Designing a minibinder against a TetR-family regulator

The starting design is a 66-residue helical minibinder set against a TetR-family transcriptional regulator from Actinomycetes. Every structure and outcome here is computed, so the verdicts reflect predictions and not measured affinities.

Target: MLSAARAVFAEQGPDAPVSAVAERAGVGVGTLYRRYGSKVQLVQRLCAVAIALTIDALREATADESGGWDSLARYVGRAVDERAGAFASLAGTFPVTPEVASHNEEARELLERLMRKGYDDGSVREDVTALDITHTIELFSRYPRRTDEDRLAQRRMLAIALDGLRPGSPELPGPRPEWDDYHRTWDHG

Starting design: SVREEAAELIREARESDDEDDRFAYVAAALLLVLSDPGAPELTSDERRKLIDEGYEIISEYIRRNR

The predicted pose of the binder on its target:
């Protein structure tokens, strides 16, 4: 099955994919800029691929037969490993393309569906929202991973955070976060 | 292969004295690595290291050139 990431590359039109440019060994950096445009356009392409990977991961998690918490944990772990939240932060510094905006909406819908799977089977606490998950991914995506010790600490802290998504007490502090607040953060870029 | 192409691009970035060239090579390597997350040529650890290295270079470049 063609992945969302590969579909994004296929939809780019006659421009050669990155692999085709790289196969022209010895081609200088000027050729890369001519193919992909400006530095801004390169970042926009990275963001488009990153969101497509997020959609692939969410589709897999939503469709698998694991329990809701297990599916969610796998999705979050994959997103953190690929720094999806960190690339989302970069996207906030540049204009979002219509393609990325459309994919962001799909990703939101899929994540909300995944959250409902966890609510319905009783494995995920009902006072945690899809936006809380998004913030968790962003936080852990930016955690330093320079050394093996950093990576171990990240893995341990993420495991603690994911376990905290299970039903239990005490009540979470503060008001429930809303997507309107998240979108305001993006608009400041 | 994805491994060979990404490694070559990262090597070019490391050998470049020009910050713009380093950015372009790293961005290309990241696009290559990210576009095929199931590429059988890369171990999970190799993929993680490429993503981390590329992200650090790109985010620093953008920070300096905003």
């Amino acid at each position: 099955m063609l992945s969302a990431a590969r579909a994004v590359f296929a939809e780019q039109g006659p421009d050669a994919p990155v692999s085709a440019v790289a196969e022209r060994a010895g081609v200088g950096v000027g050729t890369l800029y001519r193919r992909y445009g400006s530095k801004v356009q390169l970042v926009q392409r990275l963001c488009a691929v990153a969101i497509a990977l997020t959609i692939d991961a969410l589709r897999e998690a939503t469709a698998d037969e694991s329990g809701g918490w297990d599916s969610l944990a796998r999705y979050v772990g994959r997103a953190v490993d690929e720094r999806a939240g960190a690339f989302a932060s970069l996207a906030g510094t540049f204009p979002v393309t219509p393609e990325v905006a459309s994919h962001n909406e799909e990703a939101r819908e899929l994540l909300e569906r995944l959250m409902r799977k966890g609510y319905d089977d009783g494995s995920v606490r009902e006072d945690v929202t899809a936006l809380d998950i998004t913030h968790t991914i962003e936080l852990f995506s930016r955690y330093p991973r320079r050394t093996d010790e950093d990576r171990l600490a990240q893995r341990r802290m993420l495991a603690i955070a994911l376990d905290g998504l299970r039903p239990g007490s005490p009540e979470l502090p503060g008001p429930r976060p809303e997507w309107d607040d998240y979108h305001r953060t993006w608009d400041h870029g | 292969s994805v491994r060979e192409e990404a490694a070559e691009l990262i090597r070019e970035a490391r050998e470049s004295d020009d910050e713009d060239d380093r950015f372009a090579y790293v961005a290309a390597a990241l696009l290559l690595v990210l576009s095929d997350p199931g590429a059988p040529e890369l171990t999970s650890d190799e993929r993680r290291k490429l993503i981390d290295e590329g992200y650090e270079i790109i985010s620093e470049y953008i920070r300096r050139n905003r």

Binder helix 2 lays Phe23, Ala27, Leu30 and Leu31 along a hydrophobic patch around target Leu42, Val43 and Leu46, while its Asp20 pairs with target Lys39. Helix 3 runs past target Arg83, Arg145 and Arg151 toward Leu90, and helix 1 makes little contact.

Each round applies swaps to the binder's parent sequence, the best design so far. They carry forward only if predicted binding improves.

Round 1. With Phe23→Leu/Asp45→Ser/Arg48→Asp, is binding tightened or loosened? Prediction: Greatly tightened, by the look of it. Binder Arg48 sits near the like charge of target Arg151, whereas Asp48 forms salt bridges with target Arg83, Arg145 and Arg151. The pose shifts, and binder Leu23 leaves target Leu42 for Leu90 and Phe94; binder Ser45 makes scant contact. Charge relief and repacking may both contribute, and all three swaps enter the parent sequence.

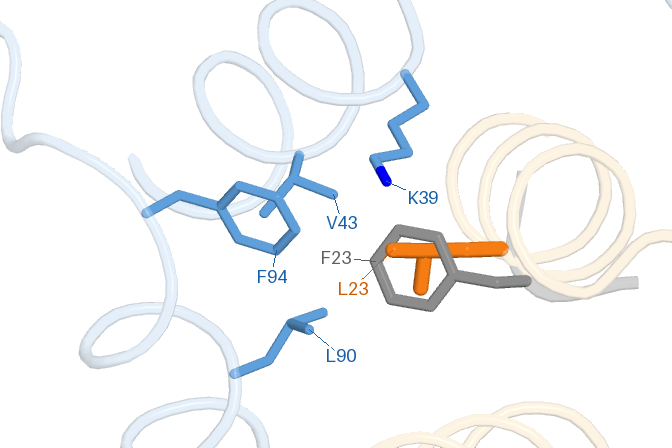
Phe23→Leu near target Lys39, Val43, Leu90 and Phe94, with the old binder laid onto the new pose, the old side chain gray, the new one orange and target residues blue. These views use one predicted model apiece and draw its polar contacts as dashes; some don't hold up in repeat predictions, and the text doesn't count them.

Round 2. Is complex formation favoured or disfavoured by Leu9→Phe/Asp20→Trp/Tyr61→Glu? Prediction: Strongly disfavoured. Binder Trp20 rests against target Lys39 but cannot keep aspartate's salt bridge, a plausible cost. Binder Phe9 meets target Leu32, yet binder Glu61 finds no steady partner, and the shifted pose takes binder Leu23 off target Leu90 and Phe94.

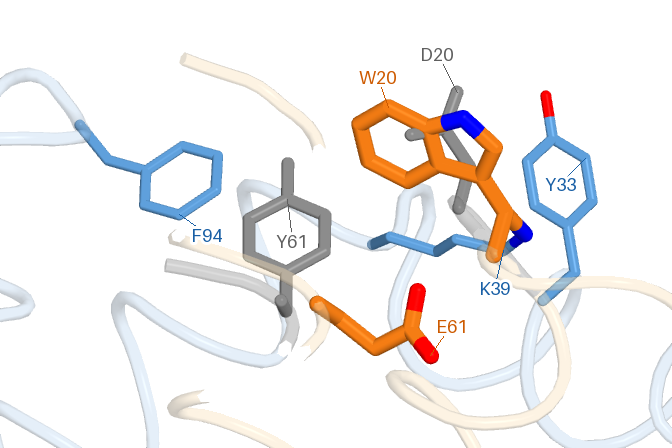
Asp20→Trp/Tyr61→Glu with target Tyr33, Lys39 and Phe94.

Round 3. Does Asp20→Ser/Ala28→Leu/Leu31→Tyr make the association less stable? Prediction: Yes, much less stable. Binder Ser20 offers target Lys39 a hydrogen bond in place of a salt bridge. The binder's larger Leu28 and Tyr31 both reach target Tyr33, which loses binder Asp21 and Ala24 as the pose moves. The added bulk may displace helix 2.

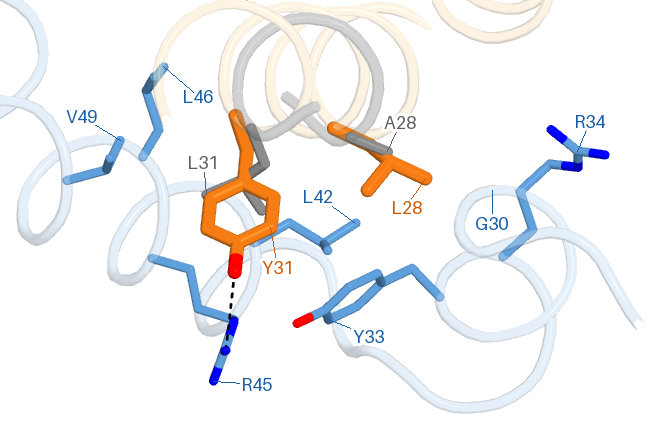
Ala28→Leu/Leu31→Tyr with target Gly30, Tyr33, Leu42, Arg45 and Val49.

Round 4. Would Glu5→Ile/Glu12→Asp/Leu31→Lys make this binder worse or better? Prediction: Far worse. No reliable pose emerges, so the new contacts are unknown. In the parent sequence, binder Leu31 lies against target Arg45, Leu46 and Val49, where lysine would plausibly dislike both the greasy surface and the positive charge.

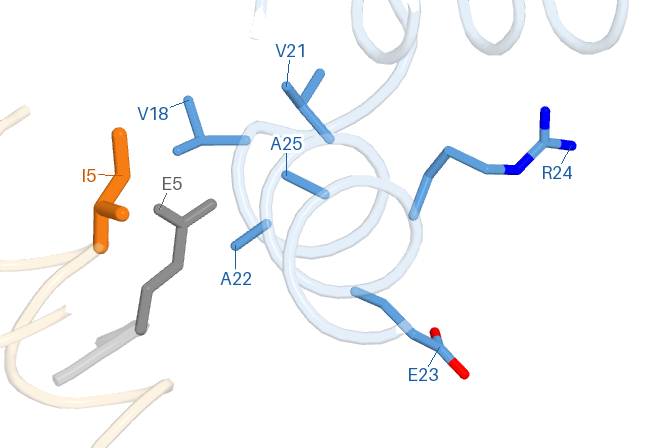
Glu5→Ile with target Val18, Val21 and Ala22.

Round 5. Is the Ser44→Lys/Ser45→Asp/Asp48→Ser variant worse at binding than the parent sequence? Prediction: No, they're comparable. Binder position 48 loses its salt bridges, and positions 44 and 45 have no steady partners. Binder Asp52 picks up a bridge to target Arg145, perhaps compensating, so aspartate at 48 appears dispensable here.

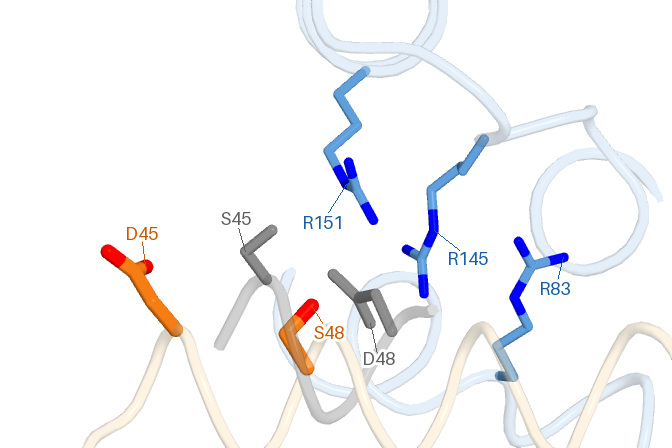
Ser45→Asp/Asp48→Ser with target Arg83, Arg145 and Arg151.

Round 6. Say the binder carries Glu8→Tyr/Tyr25→Phe/Ala27→Ser. Gain, loss, or no real change in binding? Prediction: No real change. Binder Phe25 keeps tyrosine's packing but lacks its hydrogen bond to the target Val29 backbone. Binder Tyr8 adds one to the target Val27 backbone, possibly an even trade. Binder Ser27 still touches target Leu42.

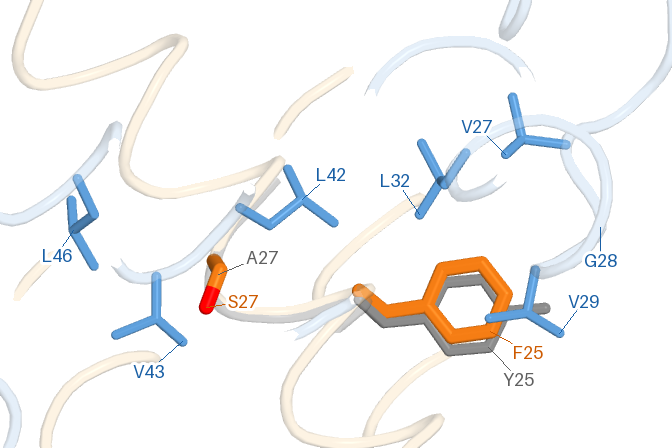
Tyr25→Phe/Ala27→Ser with target Gly28, Val29, Leu32 and Leu42.

Round 7. With Ala27→Val/Leu34→Tyr/Ile51→Leu, is binding tightened or loosened? Prediction: Seemingly neither. Binder Val27 reaches beyond target Leu42 to Val43 and Leu46, and binder Tyr34 beyond target Phe87 to Leu46, Val49, Leu53 and the Glu82 backbone. Binder Leu51 stays on target Arg83. Hydrogen bonds lost by binder Asp21 and Arg47 may offset the extra packing.

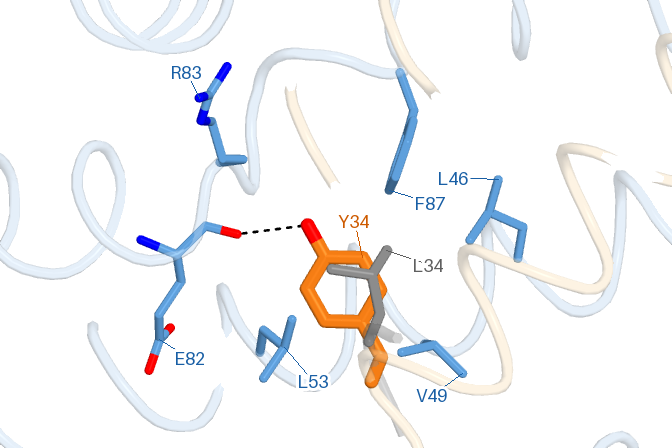
Leu34→Tyr with target Leu46, Val49, Leu53, Glu82 and Phe87.

Round 8. Is complex formation favoured or disfavoured by Glu4→Ala/Asp48→Phe/Ile62→Leu? Prediction: Neither; formation is essentially unaffected. Binder Phe48 trades salt bridges for packing against target Asp81 and Glu82, while binder Arg47 and Asp52 gain bridges that may compensate. Binder Leu62 preserves contact with target Ser89 and Leu90, and binder position 4 stays off the interface.

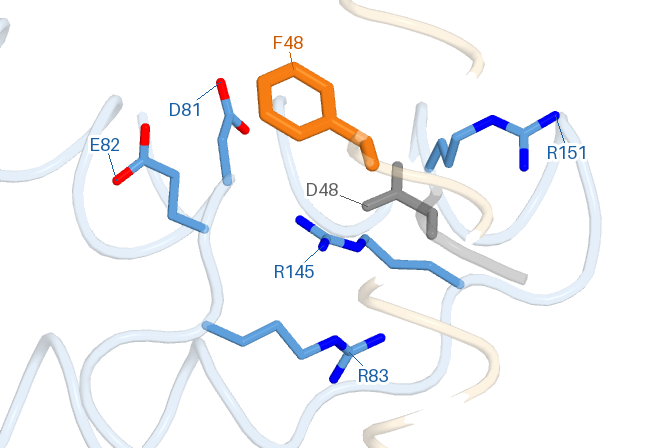
Asp48→Phe with target Asp81, Glu82, Arg83, Arg145 and Arg151.

Round 9. Does Glu5→Val/Ser35→Arg/Ile62→Gln make the association less stable? Prediction: Yes, far less stable. Binder Gln62 hydrogen-bonds to target Ser89 but gives up target Leu90, as does binder Leu23, so lost hydrophobic contact is a possible cause. Binder position 35 also moves from target Phe9 to Val49, while binder Val5 only grazes the surface.

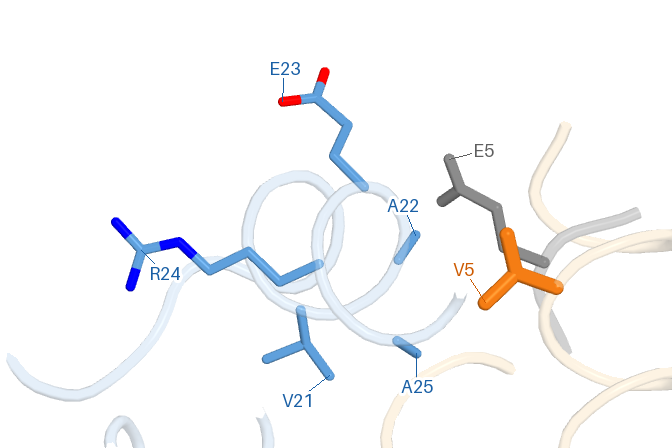
Glu5→Val with target Val21 and Ala22.

Round 10. Would Asp20→Pro/Ser44→Thr/Ile51→Arg make this binder worse or better? Prediction: Much worse. Binder Pro20 loses the salt bridge to target Lys39, and binder Arg51 puts a positive charge beside target Arg83, where isoleucine packs. Either could account for the shifted pose; binder Thr44 has no steady partner.

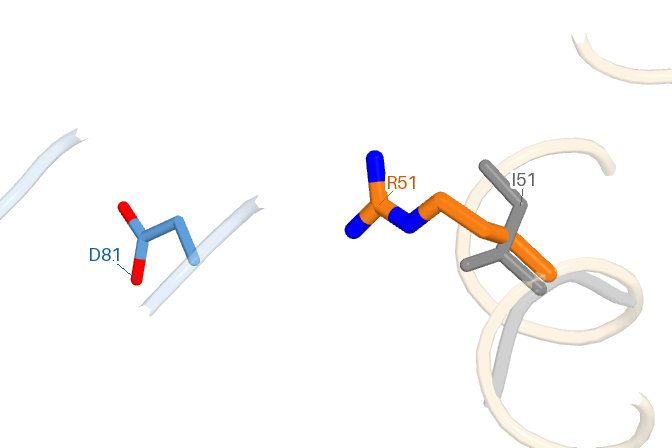
Ile51→Arg with target Asp81, the old binder laid onto the new pose.

Round 11. Is the Ala24→Val/Ala27→Val/Tyr55→Ile variant worse at binding than the parent sequence? Prediction: No, it's better. Binder Val24 keeps target Tyr33 and adds Val29, Leu32, Lys39 and Leu42, while binder Val27 again adds target Val43 and Leu46. Binder position 55 leaves target Arg142 for Ala86. The valines probably fill the hydrophobic patch more snugly, though round 7 includes one of them without net benefit. All three swaps join the parent sequence.

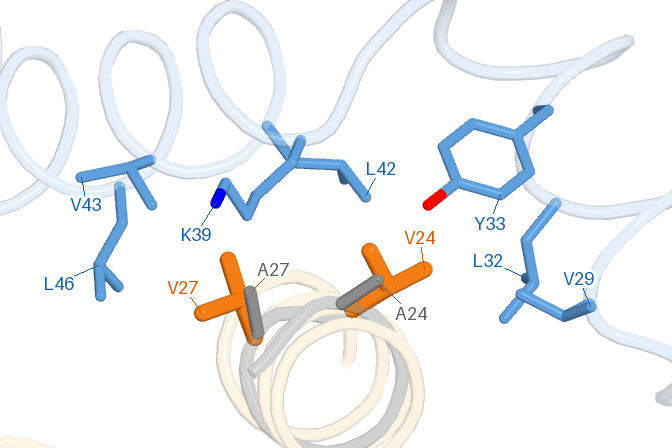
Ala24→Val/Ala27→Val with target Val29, Leu32, Tyr33, Leu42, Val43 and Leu46.

Round 12. Say the binder carries Asp20→Glu/Val27→Ile/Ile62→Phe. Gain, loss, or no real change? Prediction: A large loss. Binder Glu20 keeps the bridge to target Lys39, but the pose moves. Binder Ile27 loses target Leu46, and binder Phe62 abandons target Ser89 and Leu90 for Val43 and Thr93. Each new side chain is larger, which suggests crowding.

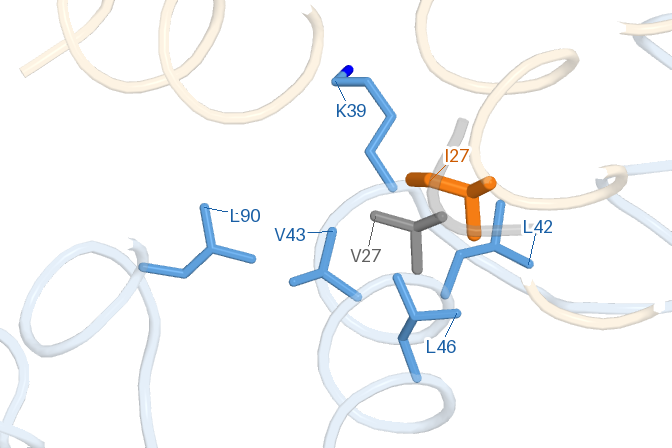
Val27→Ile with target Leu42, Val43 and Leu46.

Round 13. With Asp20→Thr/Arg47→Leu/Ile58→Leu, is binding tightened or loosened? Prediction: Greatly loosened, by the look of it. In the parent sequence, these positions respectively pair with target Lys39, hydrogen-bond to the target Glu82 backbone and cover target Phe87 and Leu90. The variant cannot be placed with confidence, so the cause stays open.

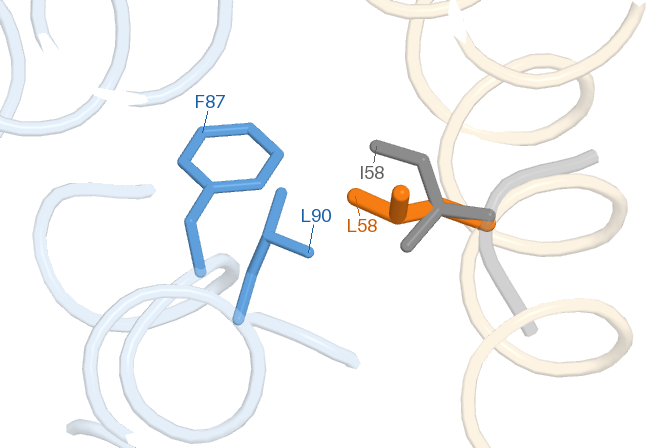
Ile58→Leu with target Phe87 and Leu90.

Round 14. Is complex formation favoured or disfavoured by Ser45→Asp/Ile55→Tyr/Ile62→Met? Prediction: Disfavoured. Binder Tyr55 exchanges target Ala86 for Phe87 and Arg142, and binder Met62 exchanges target Ser89 for Thr93. Binder Asp45 gains a salt bridge to target Arg151, but a poorer fit at 55 or 62 may outweigh it.

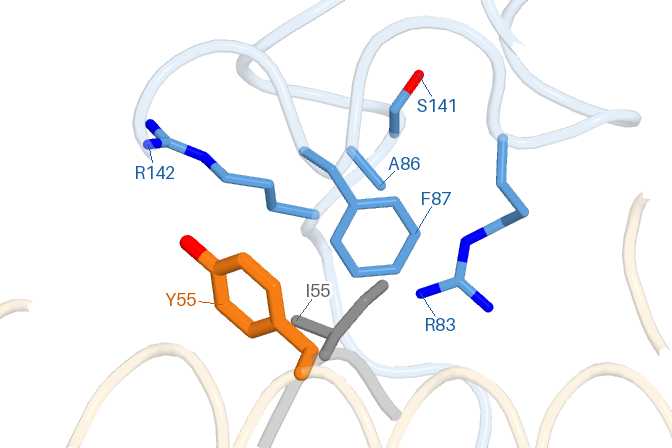
Ile55→Tyr with target Ala86, Phe87 and Arg142.

Round 15. Does Leu9→Phe/Glu12→Leu/Ala28→Gly make the association less stable? Prediction: No, stability is about the same. Binder Phe9 and Leu12 turn glancing contacts into packing around target Val27, while binder Gly28 only brushes target Leu32, which alanine rests against. The effects may cancel.

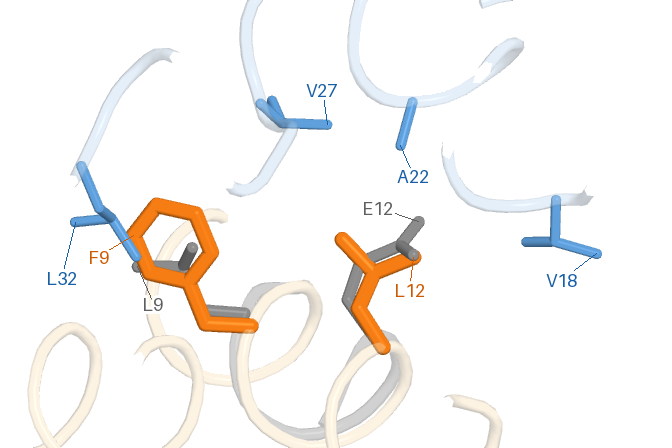
Leu9→Phe/Glu12→Leu with target Ala22, Val27 and Leu32.

Round 16. Would Glu12→Val/Val27→Ile/Asp52→Met make this binder worse or better? Prediction: Worse. Binder Met52 still touches target Pro144 but loses the salt bridge to target Arg83 and the hydrogen bond to the target Arg145 backbone, a likely cost. Binder Ile27 keeps valine's partners, though its bulk may also matter, and binder Val12 has no steady contact.

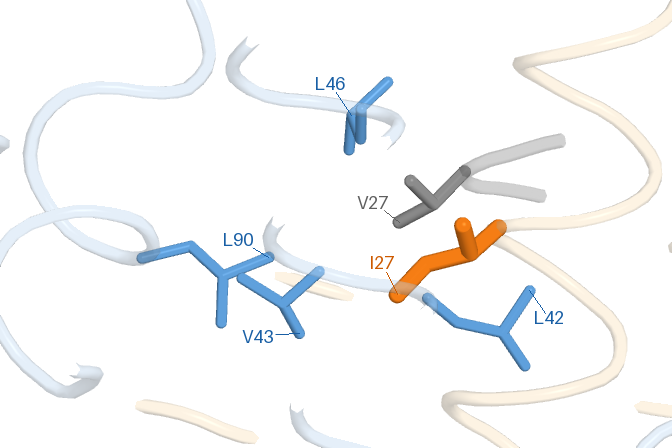
Val27→Ile with target Leu42, Val43, Leu46 and Leu90.

Round 17. Is the Glu19→Asp/Ser44→Lys/Ile51→Leu variant worse at binding than the parent sequence? Prediction: No, they're comparable. Binder Lys44 gains a salt bridge to target Asp81 as binder Asp48 loses one to target Arg145, perhaps an even exchange. Binder Leu51 remains against target Arg83, and binder position 19 stays outside the interface.

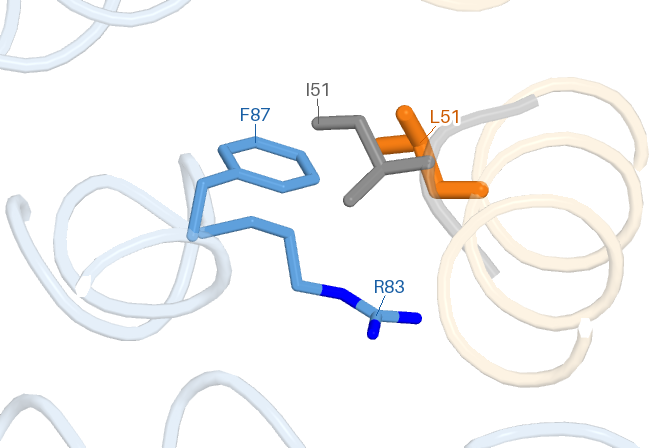
Ile51→Leu with target Arg83 and Phe87.

The best design comes from round 11 and carries Phe23→Leu/Ala24→Val/Ala27→Val/Asp45→Ser/Arg48→Asp/Tyr55→Ile. Its interface is confidently modelled, and it is predicted to bind far better than the start.

Final design: SVREEAAELIREARESDDEDDRLVYVVAALLLVLSDPGAPELTSSERDKLIDEGIEIISEYIRRNR

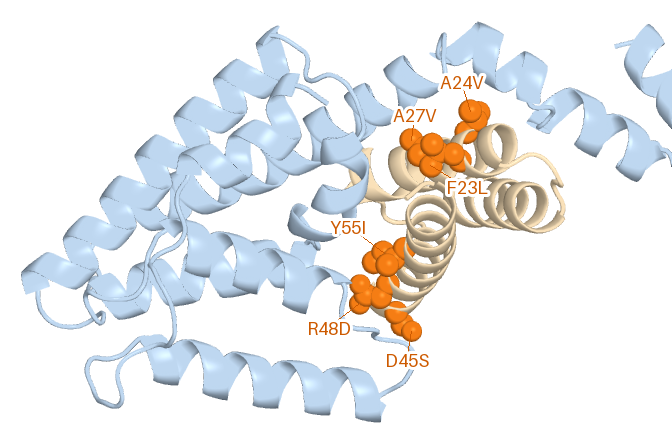
The final complex, with the target pale blue, the binder pale orange and side chains that differ from the start as orange spheres.

What does this target want? No swap is tested alone, so each preference is an inference. On binder helix 2, the predictions favour moderately sized hydrophobic side chains: valines at 24 and 27 around target Leu42, and leucines at 23, 30 and 31 for the surface that includes target Leu46, Phe87 and Leu90. They also favour a small residue at binder position 28 and aspartate at 20, opposite target Lys39. Every variant replacing that aspartate, even with glutamate, fares far worse.

On binder helix 3, the predictions favour branched aliphatic residues at 51, 55, 58 and 62 along target Arg83 to Leu90, with leucine tolerated for isoleucine at 51 and 62. The target's arginine cluster suits aspartate at binder position 52. Position 48 accepts aspartate, serine or phenylalanine, suggesting that removing arginine matters more than adding salt bridges.

The predictions argue against positive charge at binder positions 31, 48 and 51, side chains larger than valine at 27, added bulk at 28 and 31, and glutamine, methionine or phenylalanine at 62. Extra contacts from helix 1 come with no clear predicted gain.